# Substitutions in a nanobody against a Luteitalea four-helix bundle protein

The target, a four-helix bundle protein from Luteitalea (possibly one domain of it): MDIKSFRDLDVWRTSMDLARRVYTATSRLPWPHRNEIGAQMRRASVSAPSNLAEGFRQGSLRAYTRHVRIAAGSMAELETQAQLATDLTLWPPEDGAEVKDLAVRTSQMLTALALSLEARSELRRRPR

The starting binder, a 112-residue nanobody: EVQLVESGGGLVQAGGSLRLSCVASGIIIKNKMMAWYRQPPGNERDWVATIDGSLIIYADSVKGRFTVSRDNAKNTLYLQMNSLEPEDTATYYCWDFRNLIWGQGTLVTVSS

Here is the predicted structure of the unmutated complex.
Amino acid sequence: MDIKSFRDLDVWRTSMDLARRVYTATSRLPWPHRNEIGAQMRRASVSAPSNLAEGFRQGSLRAYTRHVRIAAGSMAELETQAQLATDLTLWPPEDGAEVKDLAVRTSQMLTALALSLEARSELRRRPR
Amino acid sequence: EVQLVESGGGLVQAGGSLRLSCVASGIIIKNKMMAWYRQPPGNERDWVATIDGSLIIYADSVKGRFTVSRDNAKNTLYLQMNSLEPEDTATYYCWDFRNLIWGQGTLVTVSS
């Protein structure tokens, strides 16, 4: 098992950077939001690199694809939560913009990767 | 400024081989998520292959015939295309997922 190989993935490094930025930004949320929506954002941000590492380590294409999709879903959650925190003026607009920009970029990488993996294994499956 | 420049396309007979190059400038592509796409004449771009770290994934239509590799010293991504078929005729592009940019493309024509 080569744990080092998932650390070499650009998408993993990008998602780790996003998670670090989310922790910094949410630490500045006022109480009680820091411990509510802030906790949700932190969980979503950690979910992406965790799922990438887990899926990569399992070694099958199917497992990796499934975890990449979970990671992409977590980015959609984070984007939504960051937008809500910004709309409610819970943190400086520049912090919200930074988190959203990184989440969007990470989501684009994850979505493109998932589509690539699914196209490689595409078998004319029924919708849903 | 970030640029991707593809080269190595040309006319080749069916069954032949070509190696495409994508030279990057303004970014270092080592360990970056990159891809190859192709656009057949009059059609939409189709995904060919993705590379991210040690992970390389190919479209089923090219698996076993095409190989992606990277030369970090030359900051260049390669696509080795073997056993070419007329259906491989397309303009080939490299793609950088982080900066969301395309190269200019290189035309590959496979005659029967």

The site is largely helical. Target residues Leu9, Asp10 and Val11 meet the binder's CDR1 and CDR2, while a target helix running from Arg105 to Arg120 meets all three CDRs and part of the framework. Residues are numbered sequentially along each chain, without an antibody numbering scheme.

All structures and changes in binding described here are predicted, and none is measured. Each candidate is built from, and compared with, the best design so far, called the incumbent. Substitutions are always in the binder.

## Candidate 1: p.Asp52Ala

Problem: Binder Asp52, in CDR2, rests against target Leu9 and Asp10 and hydrogen-bonds to the backbone of Asp10 and Val11. What happens with alanine?

Solution: Predicted affinity decreases, and the incumbent stays. The candidate has no reliable pose. A methyl group cannot accept hydrogen bonds, so an anchor is probably lost.

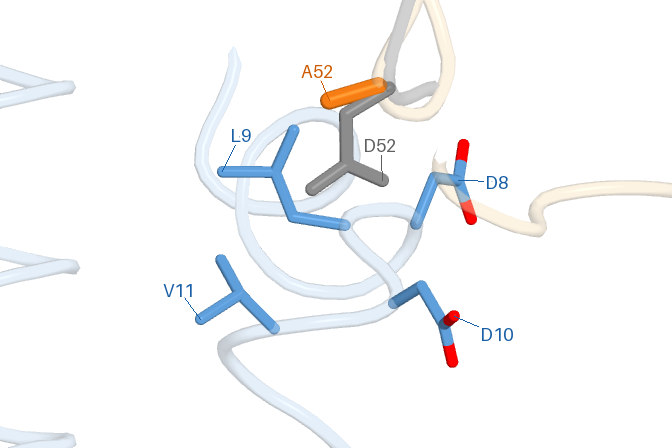
Close-up of p.Asp52Ala laid onto the earlier pose near target Leu9, Asp10 and Val11, with the old side chain gray, the new one orange and target residues blue. These views use one predicted model apiece and draw its polar contacts as dashes; the text follows the consensus of the predictions, so the two can differ.

## Candidate 2: p.Asp52His

Problem: Can histidine take over the bonds from binder Asp52 to the target backbone?

Solution: The substitution is computed to be unfavorable and is dropped. The binding mode is again uncertain. Histidine can hydrogen-bond, but its ring presumably cannot match the geometry of a small carboxylate.

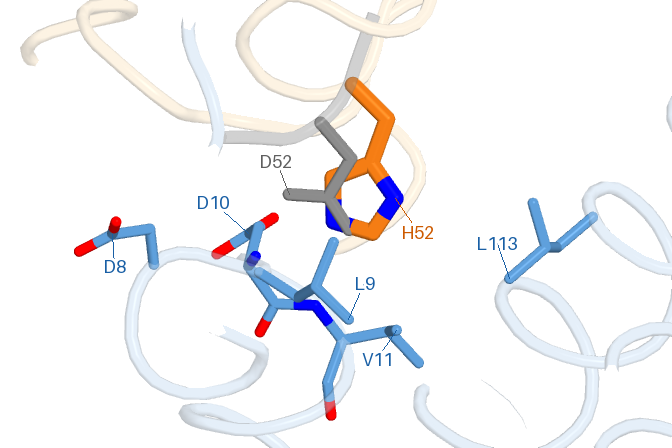
Close-up of p.Asp52His with target Leu9, Asp10, Val11 and Leu113.

## Candidate 3: p.Ser54Asp

Problem: Binder Ser54, in CDR2, only grazes target Ser5 and Phe56. What does a negative charge do here?

Solution: Predicted affinity is about the same, so serine stays. Aspartate brushes target Ile3, and binder Leu55 loses its contact with target Tyr64. The new charge appears to find no partner.

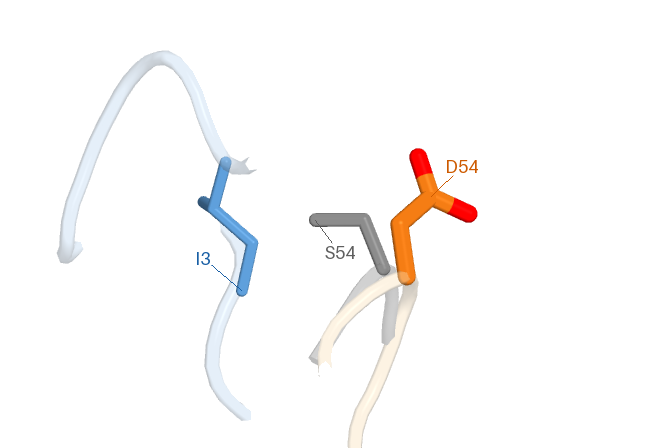
Close-up of p.Ser54Asp near target Ile3, with the old binder laid onto the new pose.

## Candidate 4: p.Leu100Gly

Problem: Binder Leu100, in CDR3, lies lightly against target Arg105 and Gln108. What follows from removing its side chain?

Solution: The change is computed to be neutral and is not kept. Glycine just reaches target Arg105, and the leucine seems to contribute little.

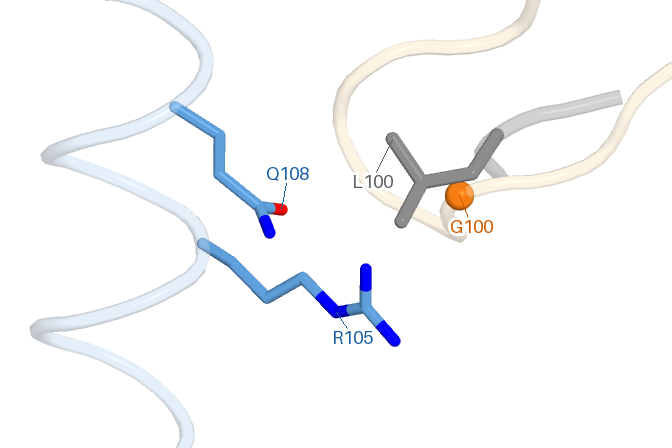
Close-up of p.Leu100Gly with target Arg105 and Gln108.

## Candidate 5: p.Leu55Gly

Problem: Binder Leu55, in CDR2, packs against target Tyr64. How does glycine fare here?

Solution: Predicted affinity decreases, leaving the incumbent in place. No dependable pose emerges. Glycine offers nothing to cover the tyrosine ring and may also loosen the loop.

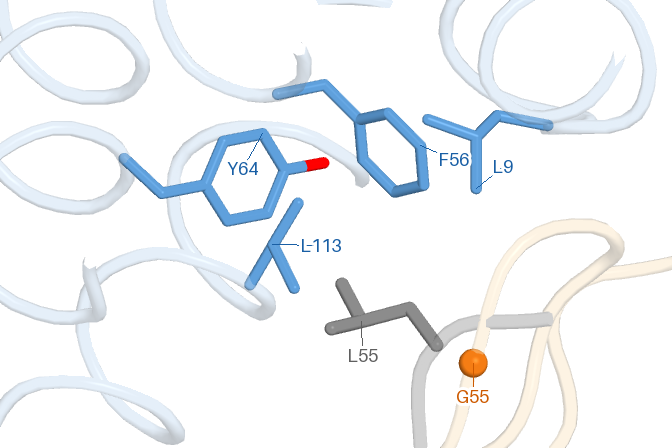
Close-up of p.Leu55Gly laid onto the earlier pose, with target Leu9, Phe56, Tyr64 and Leu113.

## Candidate 6: p.Ile57Leu

Problem: Binder Ile57, in CDR2, sits against target Leu117 and Arg120. Does moving its branch point matter?

Solution: Computed affinity hardly moves, and isoleucine is retained. Leucine keeps both contacts and also meets target Ser116, suggesting that either hydrophobic shape fits.

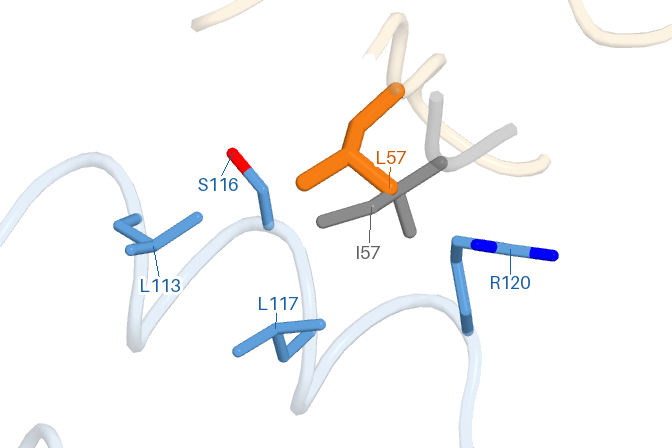
Close-up of p.Ile57Leu with target Ser116, Leu117 and Arg120.

## Candidate 7: p.Leu55Gln

Problem: What happens when polar glutamine replaces binder Leu55 against target Tyr64?

Solution: Predicted affinity is essentially unchanged, and the incumbent stands. Glutamine packs against target Leu9 and Tyr64 and hydrogen-bonds to the tyrosine. These contacts may offset the cost of removing an amide from water.

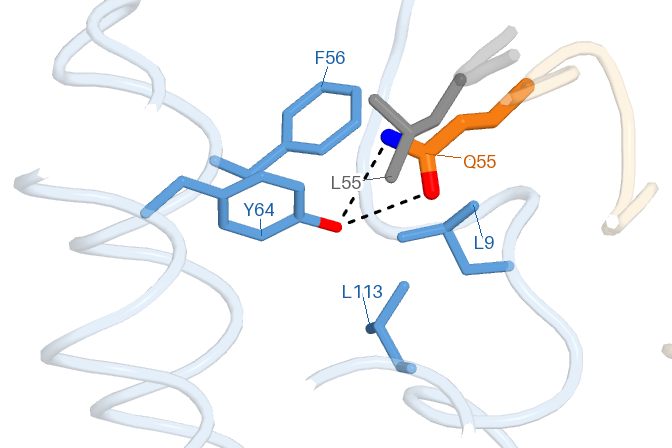
Close-up of p.Leu55Gln with target Leu9, Phe56, Tyr64 and Leu113.

## Candidate 8: p.Ile29Arg

Problem: Binder Ile29, in CDR1, has no lasting contact with the target. What does arginine do in its place?

Solution: Predicted affinity increases greatly, and this candidate becomes the incumbent. Arg29 forms salt bridges with target Asp10 and Asp17, while the backbone of binder Lys30 gains a hydrogen bond to target Arg13. Reaching two carboxylates with one long, positive side chain apparently outweighs the nearby like charge of Arg13.

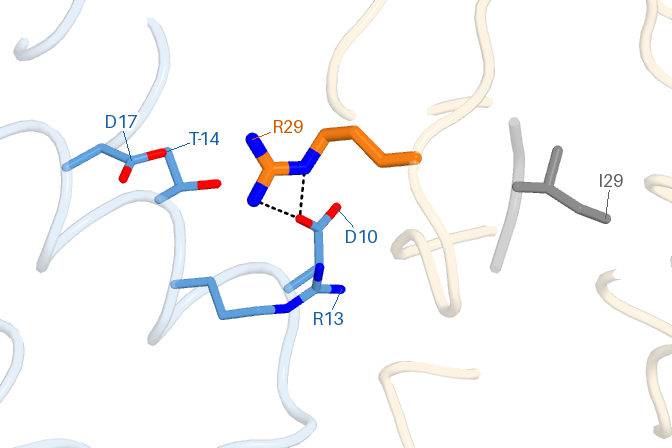
Close-up of p.Ile29Arg with target Asp10, Arg13, Thr14 and Asp17, the old binder laid onto the new pose.

## Candidate 9: p.Asp52His

Problem: With Arg29 in place, binder Asp52 still bonds to the backbone of target Asp10 and Val11. How does histidine fare in this background?

Solution: It is computed to be strongly unfavorable and is discarded. The pose cannot be assigned with confidence, so the added salt bridges do not seem to make up for losing Asp52.

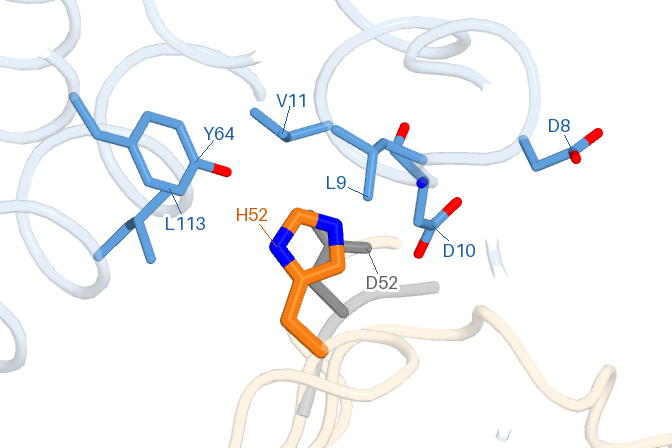
Close-up of p.Asp52His with target Leu9, Asp10, Val11 and Tyr64.

## Candidate 10: p.Arg29Phe

Problem: Binder Arg29 pairs with target Asp10 and Asp17, close to Arg13. What is the effect of an uncharged aromatic ring?

Solution: Predicted affinity decreases, so arginine stays. Phenylalanine makes no persistent contact, and binder Lys30 loses its bond to target Arg13. Bulk alone appears to be of little use on this charged surface.

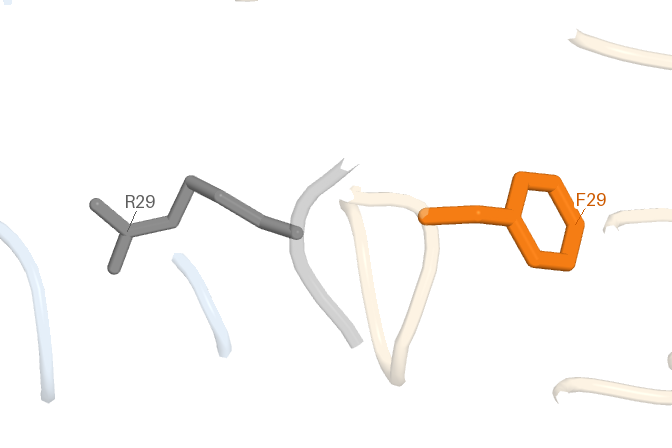
Close-up of p.Arg29Phe, with the old binder laid onto the new pose and no target residues drawn.

## Candidate 11: p.Lys30Arg

Problem: Binder Lys30, in CDR1, hydrogen-bonds through its backbone to target Arg13. What does a different positive side chain change?

Solution: The prediction is for similar affinity, and lysine is kept. Arginine makes the same bond, as is reasonable for an interaction that uses the main chain.

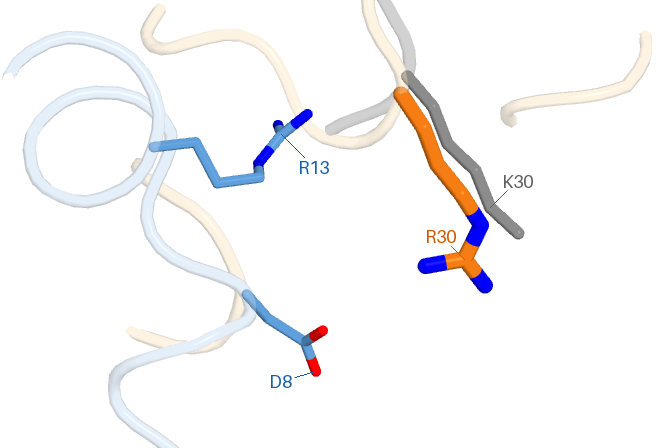
Close-up of p.Lys30Arg with target Asp8 and Arg13.

## Candidate 12: p.Asp52Asn

Problem: Binder Asp52 bonds to the target backbone at Asp10 and Val11. How does asparagine, similar in size but uncharged, compare?

Solution: Predicted affinity decreases sharply, and the incumbent holds. The candidate lacks a trustworthy pose. Asparagine exchanges an accepting oxygen for a donating NH2, which suggests that the target's backbone NH groups need the full carboxylate.

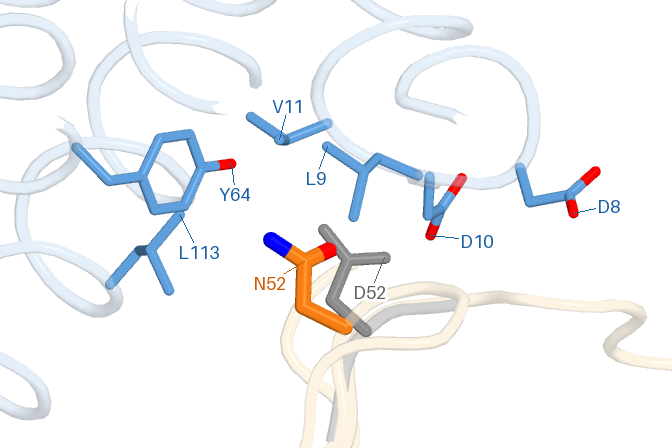
Close-up of p.Asp52Asn laid onto the earlier pose, with target Leu9, Asp10 and Val11.

## Candidate 13: p.Arg29Val

Problem: What happens if small, branched valine replaces binder Arg29, the partner of target Asp10 and Asp17?

Solution: The substitution is computed to be unfavorable and is set aside. Valine has no stable contact, and the bond from binder Lys30 to target Arg13 disappears, although binder Arg98 picks up a salt bridge with target Asp10. Like isoleucine and phenylalanine, valine lacks the charge this position seems to reward.

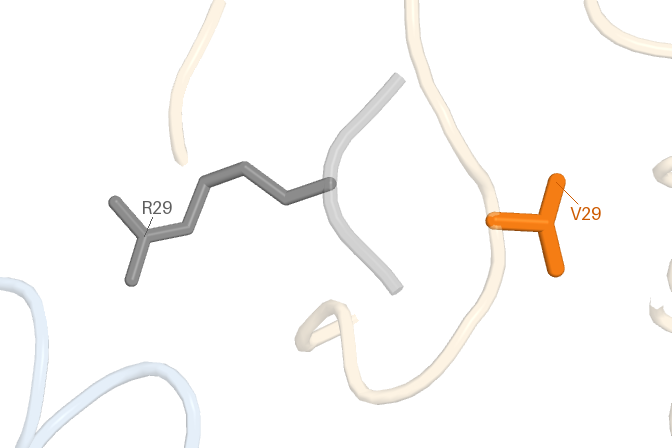
Close-up of p.Arg29Val, with the old binder laid onto the new pose and no target residues drawn.

## Candidate 14: p.Leu55Phe + p.Leu100Asn

Problem: Binder Leu55 packs against target Tyr64, and binder Leu100 skims target Arg105 and Gln108. What do phenylalanine and asparagine do together?

Solution: Predicted affinity increases, and both substitutions enter the incumbent. Phe55 nestles against target Phe56, Leu61, Tyr64 and Leu117, whereas Asn100 only grazes Gln108. Binder Trp95 also gains contact with target Ala112, and binder Phe97 with target Met109. Fuller coverage of the hydrophobic patch by Phe55 is a plausible reason, but neither substitution is tested alone, so the credit belongs to the pair.

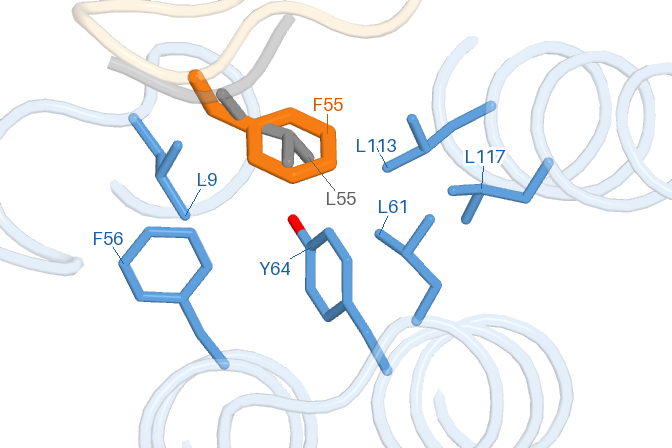
Close-up of p.Leu55Phe with target Phe56, Leu61, Tyr64 and Leu117.

## Candidate 15: p.Phe97Val

Problem: Binder Phe97, in CDR3, lies against target Met109 and Ala112. How does the smaller valine perform?

Solution: The change is computed to be favorable, giving a new incumbent. Val97 keeps only the Met109 contact. Hydrogen bonds appear from binder Ser54 to target Asp8 and from binder Asn99 to target Arg105. Meanwhile, binder Ile57 loses contact with target Ser116, and binder Asp52 sits close to the like charge of target Asp10. A smaller side chain may let the loops settle better, though valine's own contacts do not explain the gain.

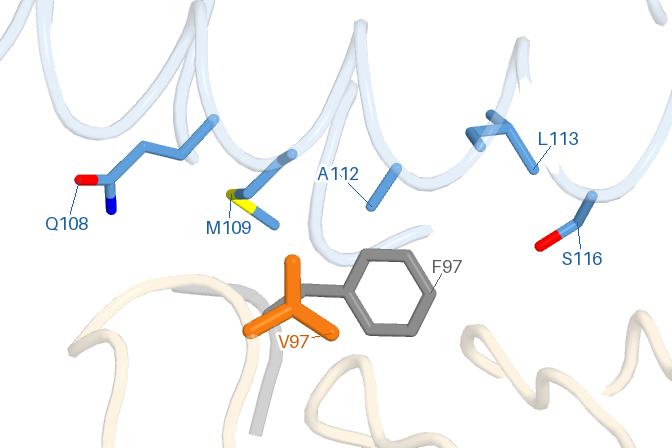
Close-up of p.Phe97Val with target Gln108, Met109, Ala112 and Leu113.

## Candidate 16: p.Lys32Ile

Problem: Binder Lys32, in CDR1, makes only glancing contact with target Asp10 and Arg13. What does a hydrophobic side chain do here?

Solution: Predicted affinity stays roughly level, and the substitution is not adopted. Isoleucine packs against target Asp10 and binder Arg98 gains a hydrogen bond to target Thr14, but binder Arg29 loses its salt bridge with target Asp17. The gains and the loss may cancel.

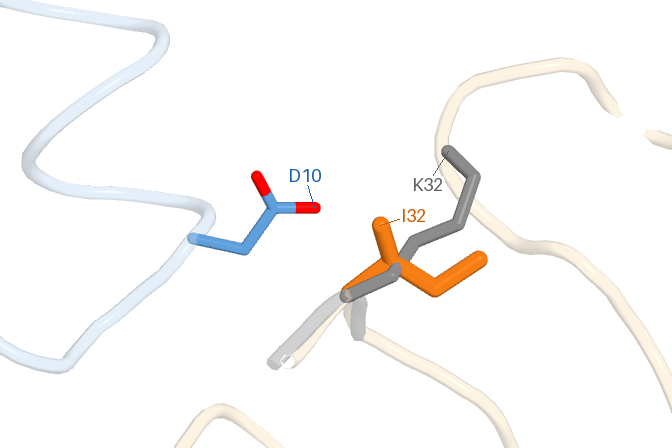
Close-up of p.Lys32Ile with target Asp10.

## Candidate 17: p.Asp52Phe

Problem: Binder Asp52 bonds to the backbone of target Asp10 and Val11 while lying near the negative side chain of Asp10. What does phenylalanine do there?

Solution: Predicted affinity decreases steeply, so aspartate remains. The binder shifts, and Phe52 lands on target Ala112 and Leu113. Binder Arg29, Lys30 and Met33 lose their links to target Asp17, Arg13 and Val11, respectively. The backbone bonds seem to hold the binder in register, which is worth more than relief from charge repulsion.

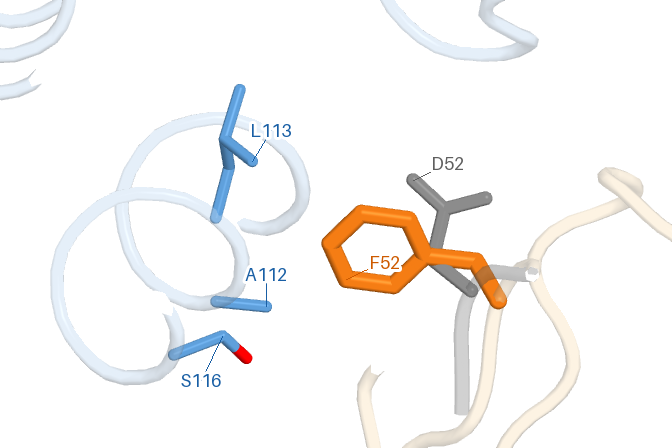
Close-up of p.Asp52Phe with target Ala112, Leu113 and Ser116, the old binder laid onto the new pose.

## Candidate 18: p.Phe55Ala

Problem: Binder Phe55 contacts target Phe56, Leu61, Tyr64 and Leu117. What is the effect of trimming it to alanine?

Solution: This is computed to be unfavorable, and phenylalanine stays. Alanine only just reaches target Leu9, and binder Ser54 loses its bond to target Asp8. As with glycine, the residue is probably too small to cover the patch.

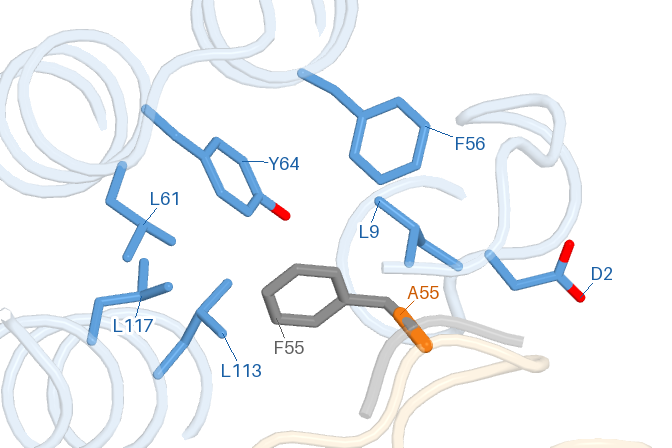
Close-up of p.Phe55Ala with target Leu9, Phe56, Leu61, Tyr64 and Leu117.

## Candidate 19: p.Ser54Arg

Problem: Binder Ser54 now hydrogen-bonds to target Asp8. How does arginine compare?

Solution: Predicted affinity shows no clear change, and the incumbent is retained. Arginine forms a salt bridge with target Asp8 and packs against Lys4, while binder Asp52 is no longer close to the charge of target Asp10. At this edge of the site, a salt bridge may be worth no more than the hydrogen bond it replaces.

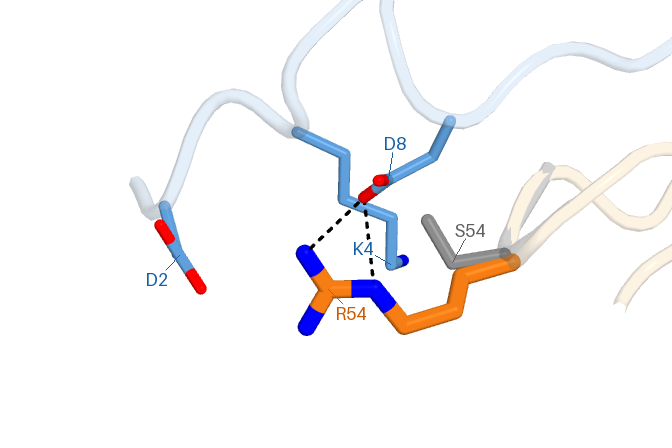
Close-up of p.Ser54Arg with target Asp2, Lys4 and Asp8.

## The resulting design

The best design overall is candidate 15, carrying p.Ile29Arg + p.Leu55Phe + p.Phe97Val + p.Leu100Asn. Its predicted affinity is far higher than that of the starting nanobody, and its interface is modelled with confidence.

Its sequence: EVQLVESGGGLVQAGGSLRLSCVASGIIRKNKMMAWYRQPPGNERDWVATIDGSFIIYADSVKGRFTVSRDNAKNTLYLQMNSLEPEDTATYYCWDVRNNIWGQGTLVTVSS

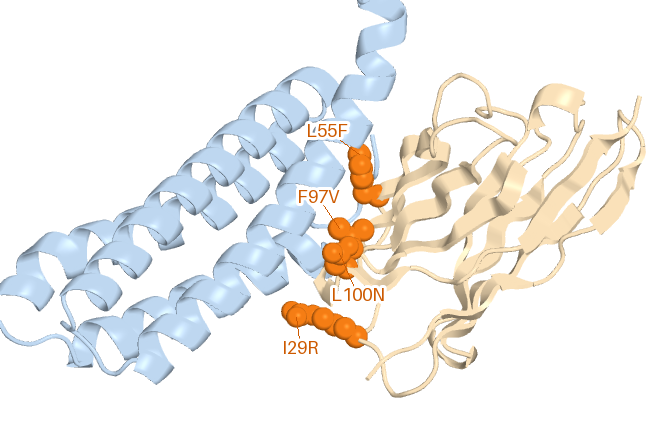
The whole final complex, with the target pale blue, the binder pale orange and the side chains that differ from the start as orange spheres.

## What this target wants from a binder

The predictions favor three main features. The first is aspartate at binder position 52, bonded to the backbone of target Asp10 and Val11. The second is a long, positive side chain, here arginine, at position 29 to reach target Asp10 and Asp17. The third is a sizeable side chain at position 55, with phenylalanine covering target Phe56, Leu61, Tyr64 and Leu117 in the best design.

Along the target helix, the predictions favor valine over phenylalanine at binder position 97, beside target Met109, and accept isoleucine or leucine at 57. Binder Met33, Trp47, Thr50, Asp60 and Arg98 also make modelled contacts, but their importance is untested. Positions 30, 32, 54 and 100 tolerate the replacements tried, and extra contacts at 32 or 54 bring no computed gain.

The predictions argue against replacing Asp52, even with asparagine, against hydrophobic residues at position 29, and against shrinking position 55 to alanine or glycine.